The target is YALI0E21219p.

Target sequence: MAKVSCDVSSSRRKSRKAHFSASSAERRILMSAPLSKELREKYKIRSLPIRKDDTVTVARGAYKGREGKVSQVYRLKFSVQVNSVSKDKASGAAVPVNFNASKLLITSLNLDADRKALIKRKSGVDCE

Starting binder sequence: SEEEYREELREIVKEFVRIFKGMDGEEAIEAREEYVAGIAPEDIDAALDVAMKYYYELEDDDDKDQTIFMMQTLIDKRQEVEEAEAEREALQ

Computed backbone of the complex, before any changes:
């Protein structure tokens, strides 16, 4: 497969360096993960904001292939913690592993009324 | 000029959305990382600002999703750069 990349031109004078800061609503949107193929076909949606109790599979990194339920979503830190995935410290204590939403794949949805309404708004699919 | 710089970033975002439209799966994740690798660390925050503004201009949900994926990839890269910088300073 051909790889795609880009370069920003090297201007001698660049704008004042921006500091990107997202609102809480924007952070929710940025904490989206892609849906599995089965869910994409069923709901006709490519991604949804991650929420607690969704089932996800780790798609990239040292823990690739691990599956579990989302235990915490930290929108301020852009981090997701997953049940069943933790690492041991040198002291022997288990600590949760933080994942970026971009590295996760939603494989089962936590469907409540709000989530069903969101799906209907995005793709028009009614959920049971 | 500042306008030319931001217009260049905007064109990069638009090209990203066009290239990755309809792409899914692990190969798409890797390809996005390679595309964004060409954006220098000092340009990341400006690229994010431009991408978020572009997101609000779009009507198509798939185009919006690709813009989100680009911004996520940029945030991941910014986090990696910040962690590498902190690690280097701790070793001094």
């Amino acid at each position: 497969m051909a790889k795609v990349s880009c370069d920003v031109s090297s201007s001698r004078r660049k704008s004042r360096k921006a500091h990107f800061s997202a609102s809480s609503a924007e952070r929710r949107i940025l904490m989206s993960a892609p849906l599995s193929k089965e869910l994409r076909e069923k709901y006709k949606i490519r991604s949804l904001p991650i929420r607690k109790d969704d089932t996800v599979t780790v798609a990239r990194g040292a823990y690739k292939g691990r599956e579990g339920k989302v235990s915490q979503v930290y929108r301020l830190k852009f981090s997701v913690q997953v049940n069943s995935v933790s690492k041991d410290k040198a002291s022997g204590a288990a600590v949760p592993v933080n994942f970026n939403a971009s590295k996760l794949l939603i494989t089962s949805l936590n469907l409540d009324a709000d989530r069903k309404a969101l799906i209907k708004r995005k793709s028009g699919v009614d959920c049971e | 000029s500042e306008e030319e710089y931001r217009e260049e970033l905007r064109e990069i975002v638009k090209e990203f959305v066009r290239i990755f439209k309809g792409m899914d799966g692990e190969e798409a994740i890797e390809a996005r990382e390679e595309y964004v690798a060409g954006i220098a660390p000092e340009d990341i925050d400006a690229a994010l600002d431009v991408a978020m503004k572009y997101y609000y201009e779009l009507e198509d949900d798939d185009d919006k999703d690709q813009t989100i994926f680009m911004m996520q990839t940029l945030i991941d890269k910014r986090q990696e750069v910040e962690e590498a910088e902190a690690e280097r300073e701790a070793l001094q």

All structures and binding changes described here were predicted by computer, and none was measured.

## Candidate 1: Asp45 and Gln79

Let's talk about Asp45 to Met, in binder helix 3, paired with Gln79 to Asp, in helix 4. Together they were predicted to hurt binding. Asp45 had rested against the target's Ala18, His19 and Phe20, whereas Met reached only Phe20. Asp79 formed a hydrogen bond to target Asn100, which Gln had only grazed, but this apparently did not offset the loss.

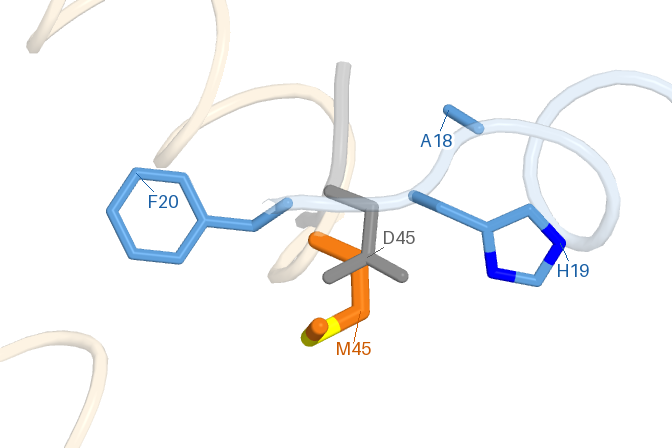
Asp45 to Met beside target Ala18, His19 and Phe20, with the old side chain gray, the new one orange and target residues blue. In every panel, a dashed line is a polar contact in that particular model; a bond that most other predictions lack is treated as absent in the text.

## Candidate 2: Ile75

Taken on its own, Ile75 to Val in binder helix 4 appeared to disfavor predicted binding. Ile had leaned on the target's Phe78, and with Val the binder could not be placed reliably. Val is one carbon smaller, so it may have fallen short of the aromatic ring.

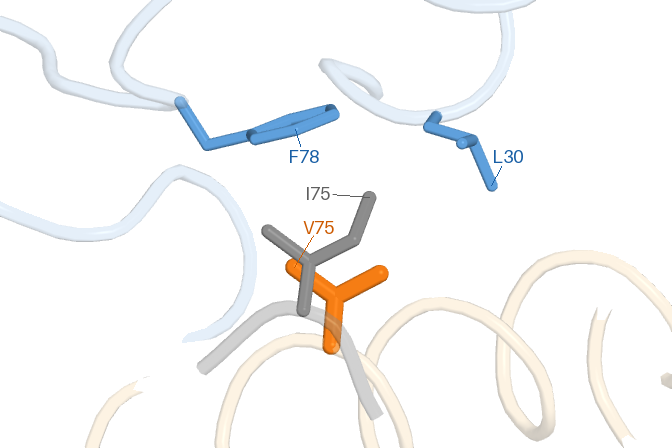
Ile75 to Val near target Leu30 and Phe78.

## Candidate 3: Glu42 and Ile75

Once the binder acquired Glu42 to Asp in helix 3 and Ile75 to Phe, the complex was expected to be less stable. Asp42 gave up a faint contact with target Lys14, while Phe75 still met target Phe78. Elsewhere, binder Met52 lost target Leu30, and binder Tyr56 lost its hydrogen bond to target Glu26. The bulkier ring may have displaced helix 3, though neither swap was tested alone.

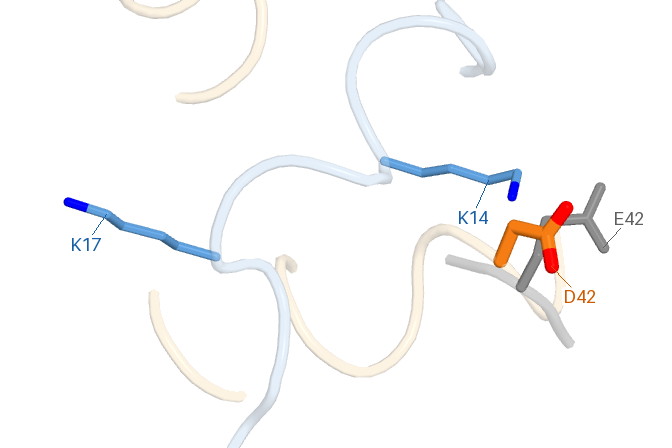
Glu42 to Asp near target Lys14 and Lys17.

## Candidate 4: Glu26

The Glu26 to Val variant, altered in binder helix 2, was predicted to roughly keep the affinity of the parent sequence. A salt bridge to target Lys64 gave way to nonpolar contacts with target Pro34, Ala59 and Leu105, and binder Asp65 lost its hydrogen bond to target Ser47. The trade seemed even, and the swap was not kept.

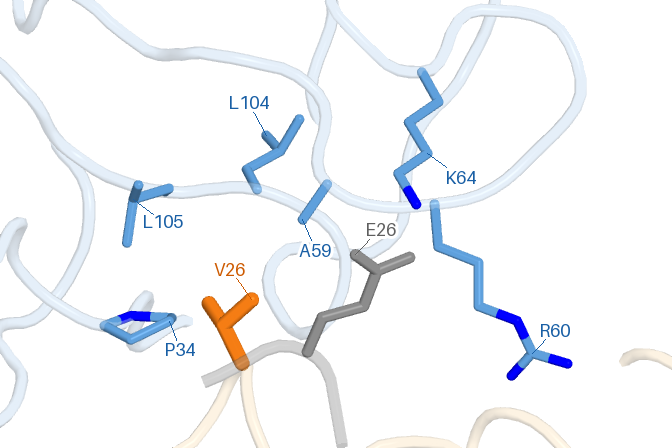
Glu26 to Val among target Pro34, Ala59, Lys64 and Leu105.

## Candidate 5: Glu30 and Ile68

Consider Glu30 to Asn in binder helix 2 with Ile68 to Tyr in helix 4. The pair was predicted to hurt binding badly. Glu30 had only brushed target Arg60, while Ile68 had sat against target Ile29. Afterward no dependable binding arrangement emerged. A large ring with a polar hydroxyl may have suited that nonpolar spot poorly, but the lost charge at position 30 could also have mattered.

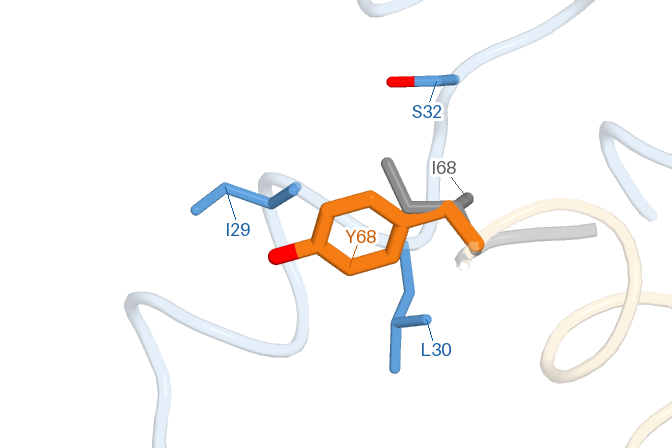
Ile68 to Tyr near target Ile29, Leu30 and Ser32.

## Candidate 6: Glu8 and Ile68

Taken together, Glu8 to Lys in binder helix 1 and Ile68 to Phe appeared to disfavor binding in the model. Lys8 lost Glu's contact with target Val8. Phe68 covered target Leu30 as well as Ile29, yet binder Asp24 and Glu26 lost their salt bridges to target Arg40 and Lys64, respectively. Either the ring or the extra positive charge, facing a basic target, could have been responsible.

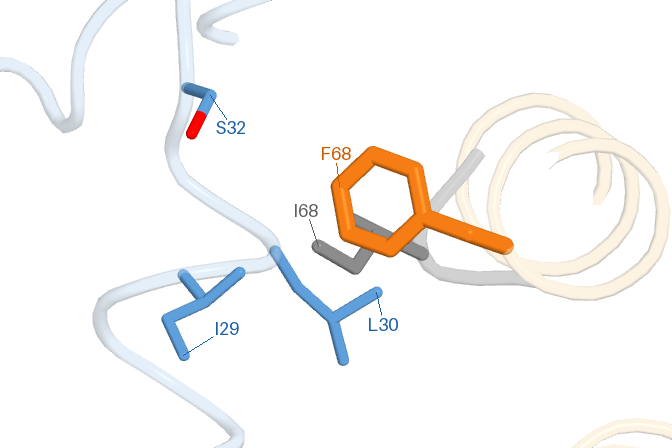
Ile68 to Phe beside target Ile29, Leu30 and Ser32.

## Candidate 7: Asp45 and Asp76

With Asp45 to Ser and, in binder helix 4, Asp76 to Phe, the modelled complex became less stable. Ser45 kept target Ala18 and His19 but lost Phe20. Asp76 had hydrogen-bonded to target Asn100 and Ser102 and paired with Lys103. Phe could make none of those polar bonds and simply lay against Asn100 and Lys103. Either loss might explain the result.

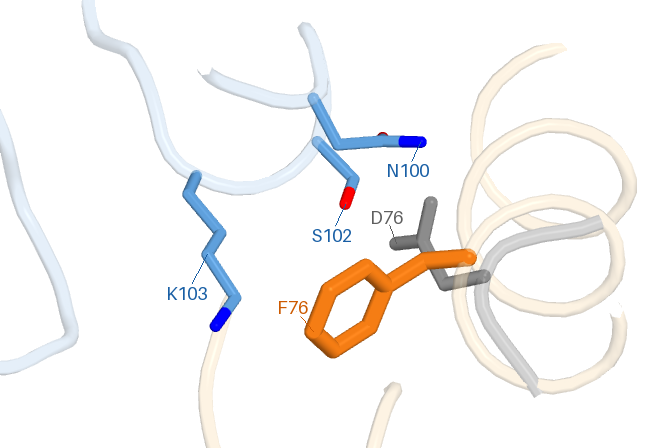
Asp76 to Phe beside target Asn100, Ser102 and Lys103.

## Candidate 8: Tyr5 and Gly38

The variant with Tyr5 to Glu in binder helix 1 and Gly38 to Asn in helix 2 kept about the same predicted affinity. Tyr5 had touched target Val8 and Ser15, and Gly38 had skimmed Cys6. Neither replacement held a lasting contact, and the binder shifted position, suggesting that these contacts were dispensable. The parent sequence stayed.

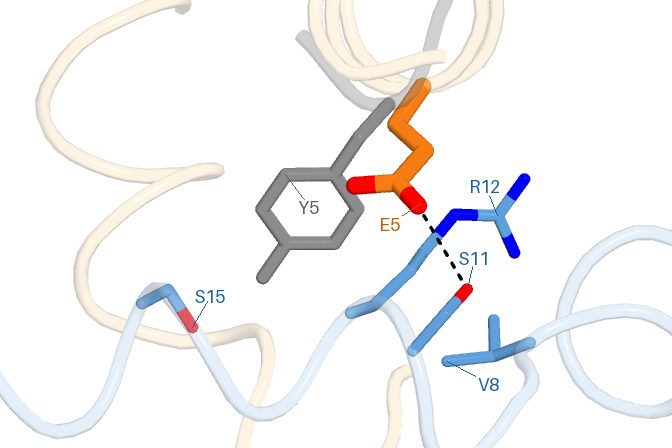
Tyr5 to Glu near target Val8, Ser11, Arg12 and Ser15.

## Candidate 9: Asp24 and Gln72

Let's turn to Asp24 to Gln, in a binder loop, and Gln72 to His, in helix 4. They were predicted to hurt binding severely. Asp24 had formed salt bridges with target Arg40 and Arg46, and Gln72 had hydrogen-bonded to the backbone of target Leu30 and Ser32. The new complex could not be modelled with confidence. Removing the charge or replacing the amide with a rigid ring could each have broken an anchor.

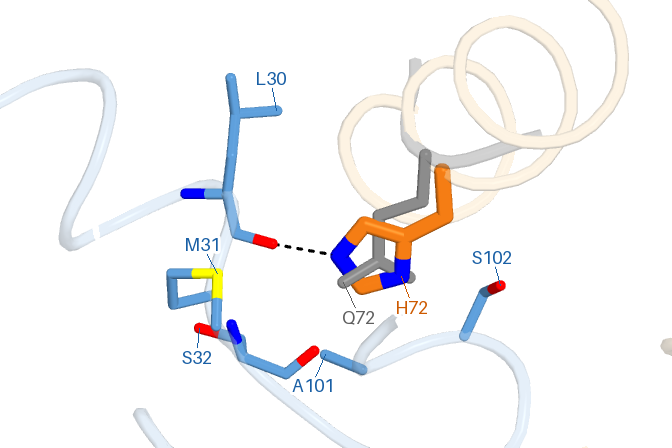
Gln72 to His near target Leu30, Ser32 and Ser102.

## Candidate 10: Met23 and Phe69

As a pair, Met23 to Ala in the same loop and Phe69 to Tyr in helix 4 appeared about neutral for predicted binding. Position 23 stayed at the fringe of target Arg46, and Tyr69 touched target Ser47 more lightly than Phe had. Binder Asp65 lost its salt bridge to target Lys122, at little apparent cost. Neither swap was adopted here.

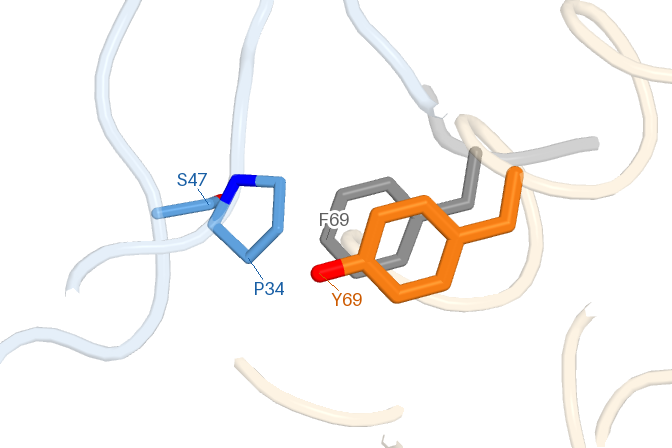
Phe69 to Tyr near target Pro34 and Ser47.

## Candidate 11: Glu30 and Ile75

Given Glu30 to Asp and Ile75 to Lys, the complex was expected to be about as stable as before. Asp30 turned a marginal contact with target Arg60 into a salt bridge. Lys75 still lay against target Phe78, probably through its long hydrocarbon stem. The salt bridge could have masked a cost at position 75, and the parent sequence was retained.

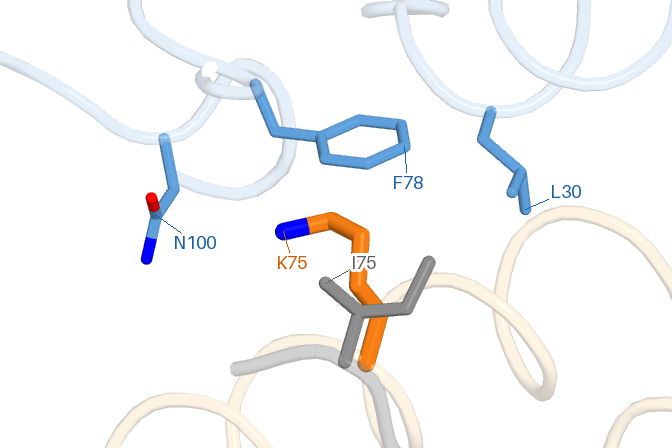
Ile75 to Lys near target Leu30, Phe78 and Asn100.

## Candidate 12: Asp49 and Phe69

The variant combining Asp49 to Glu in binder helix 3 with Phe69 to Tyr gained predicted affinity. Asp49 had hardly reached target Phe20. Glu, one methylene longer, settled against that ring and hydrogen-bonded to the backbone of target His19. Tyr69 again only grazed target Ser47, and binder Glu26 switched its salt bridge from target Lys64 to Arg40. Glu49 looked the likelier contributor, though it was never tested alone. Both swaps entered the parent sequence.

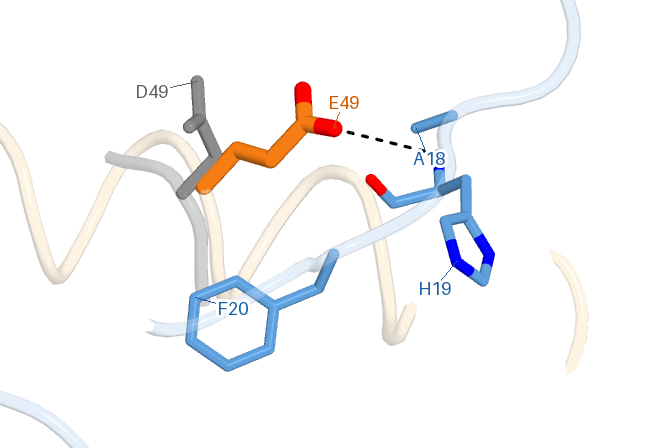
Asp49 to Glu beside target Ala18, His19 and Phe20.

## Candidate 13: Ile29

Now take Ile29 to Phe in binder helix 2. It was predicted to hurt binding. Ile had contacted target Arg60 and Lys103, whereas Phe contacted Ala59 and Arg60. Binder Ile75 also lost target Leu30, although binder Glu33 regained a salt bridge to Arg60. In this setting, the ring seemed to add bulk without finding much more surface.

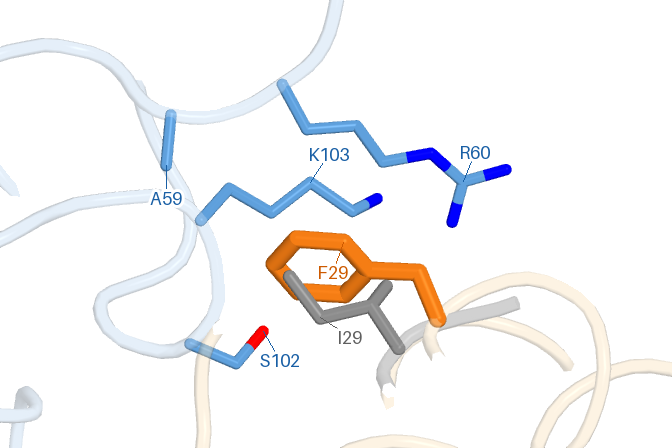
Ile29 to Phe near target Ala59, Arg60, Ser102 and Lys103.

## Candidate 14: Phe20 and Glu26

Taken together, Phe20 to Tyr in binder helix 1 and Glu26 to Asp appeared to disfavor computed binding. Tyr20 added only a glancing contact with target Val4. The shorter Asp26 kept the salt bridge to target Arg40 and touched Pro34, but lost Leu105 and a backbone hydrogen bond to Arg60. Those losses may have contributed.

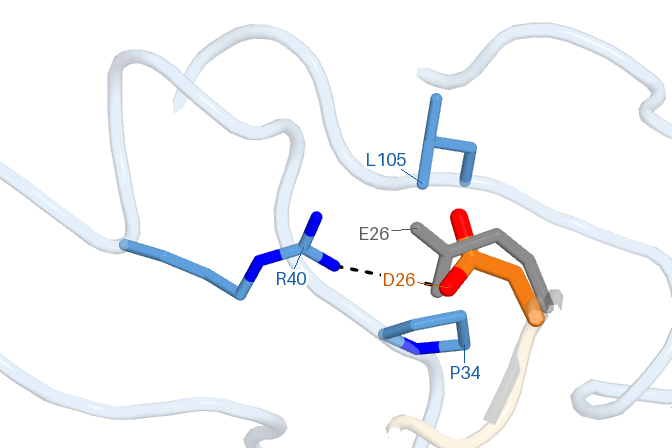
Glu26 to Asp near target Pro34, Arg40 and Leu105.

## Candidate 15: Ile29 and Asp76

When the binder acquired both Ile29 to Phe and Asp76 to Ala, the complex was predicted to be more stable. Where Ile had met target Arg60 and Lys103, Phe29 now nestled among these and Pro34, Ala59, Ser102, Leu104 and Leu105. Ala76 surrendered Asp's polar bonds to target Asn100, Ser102 and Lys103, while still touching Asn100. Since Phe29 alone had fared worse, trimming position 76 may have let the ring seat more deeply. Both swaps were carried forward.

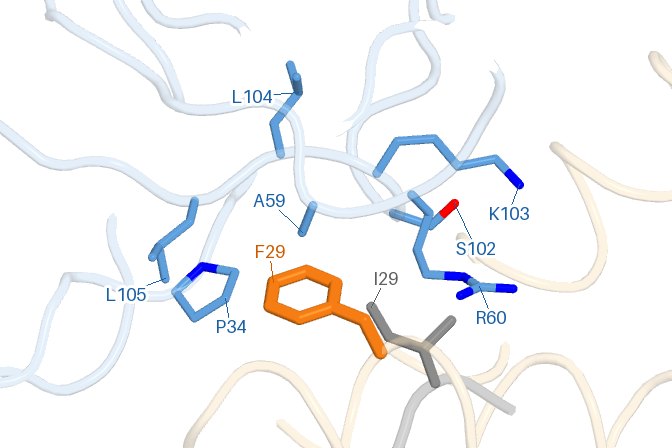
Ile29 to Phe among target Pro34, Ala59, Arg60, Ser102, Lys103, Leu104 and Leu105.

## Candidate 16: Gln72

The Gln72 to Asn variant was predicted to gain affinity. Asn preserved the hydrogen bonds to the backbone of target Leu30 and Ser32 and the contact with Ser102, while shedding side-chain packing against Leu30 and Ala101. Binder Asp65 came to rest against target Ser47. The shorter amide may have made the same bonds with less crowding, and the swap was kept.

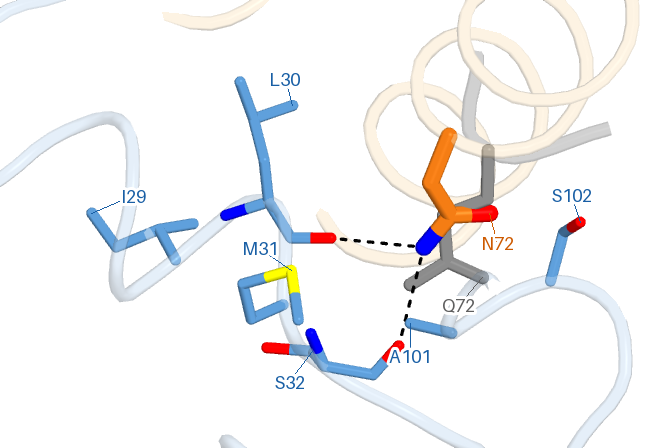
Gln72 to Asn near target Leu30, Ser32, Ala101 and Ser102.

## The resulting binder and its target

Best sequence overall: SEEEYREELREIVKEFVRIFKGMDGEEAFEAREEYVAGIAPEDIDAALEVAMKYYYELEDDDDKDQTIYMMNTLIAKRQEVEEAEAEREALQ

Candidate 16 carried Ile29 to Phe, Asp49 to Glu, Phe69 to Tyr, Gln72 to Asn and Asp76 to Ala. Its interface was modelled confidently, and its predicted binding was far better than that of the starting binder.

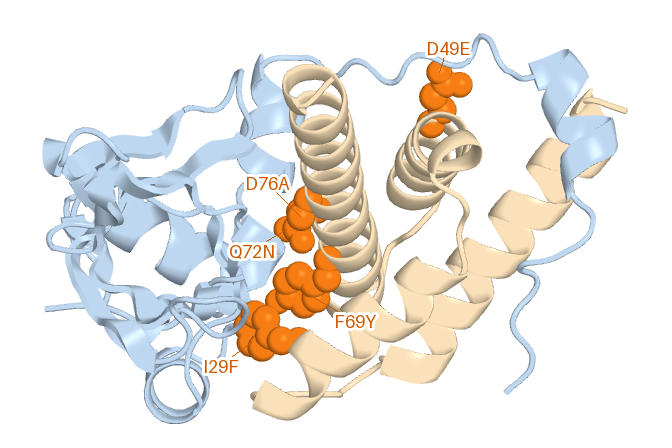
The whole final complex, with the target pale blue, the binder pale orange and side chains that differ from the start as orange spheres.

The predictions favored a nonpolar center, with binder Leu48, Met52, Ile68 and Met71 covering the patch formed by target Phe20, Ile29 and Leu30, and Ile75 reaching target Phe78. They favored Phe at binder position 29, near target Pro34 and Leu105, but only alongside Ala76. A short amide at position 72 suited the target backbone at Leu30 and Ser32, and Tyr69 ended up hydrogen-bonded to target Ser47.

Around that center, the predictions favored acidic binder residues: Asp24 facing target Arg40 and Arg46, Glu33 facing Arg60 and Lys103, and Asp45 and Glu49 along the stretch from Ala18 to Phe20.

They disfavored Val at binder position 75, and Phe29 while Asp76 remained. Aromatic rings at 68, 72, 75 or 76, and replacements for Asp24 or Asp45, also looked best avoided, although each was tested only together with another swap.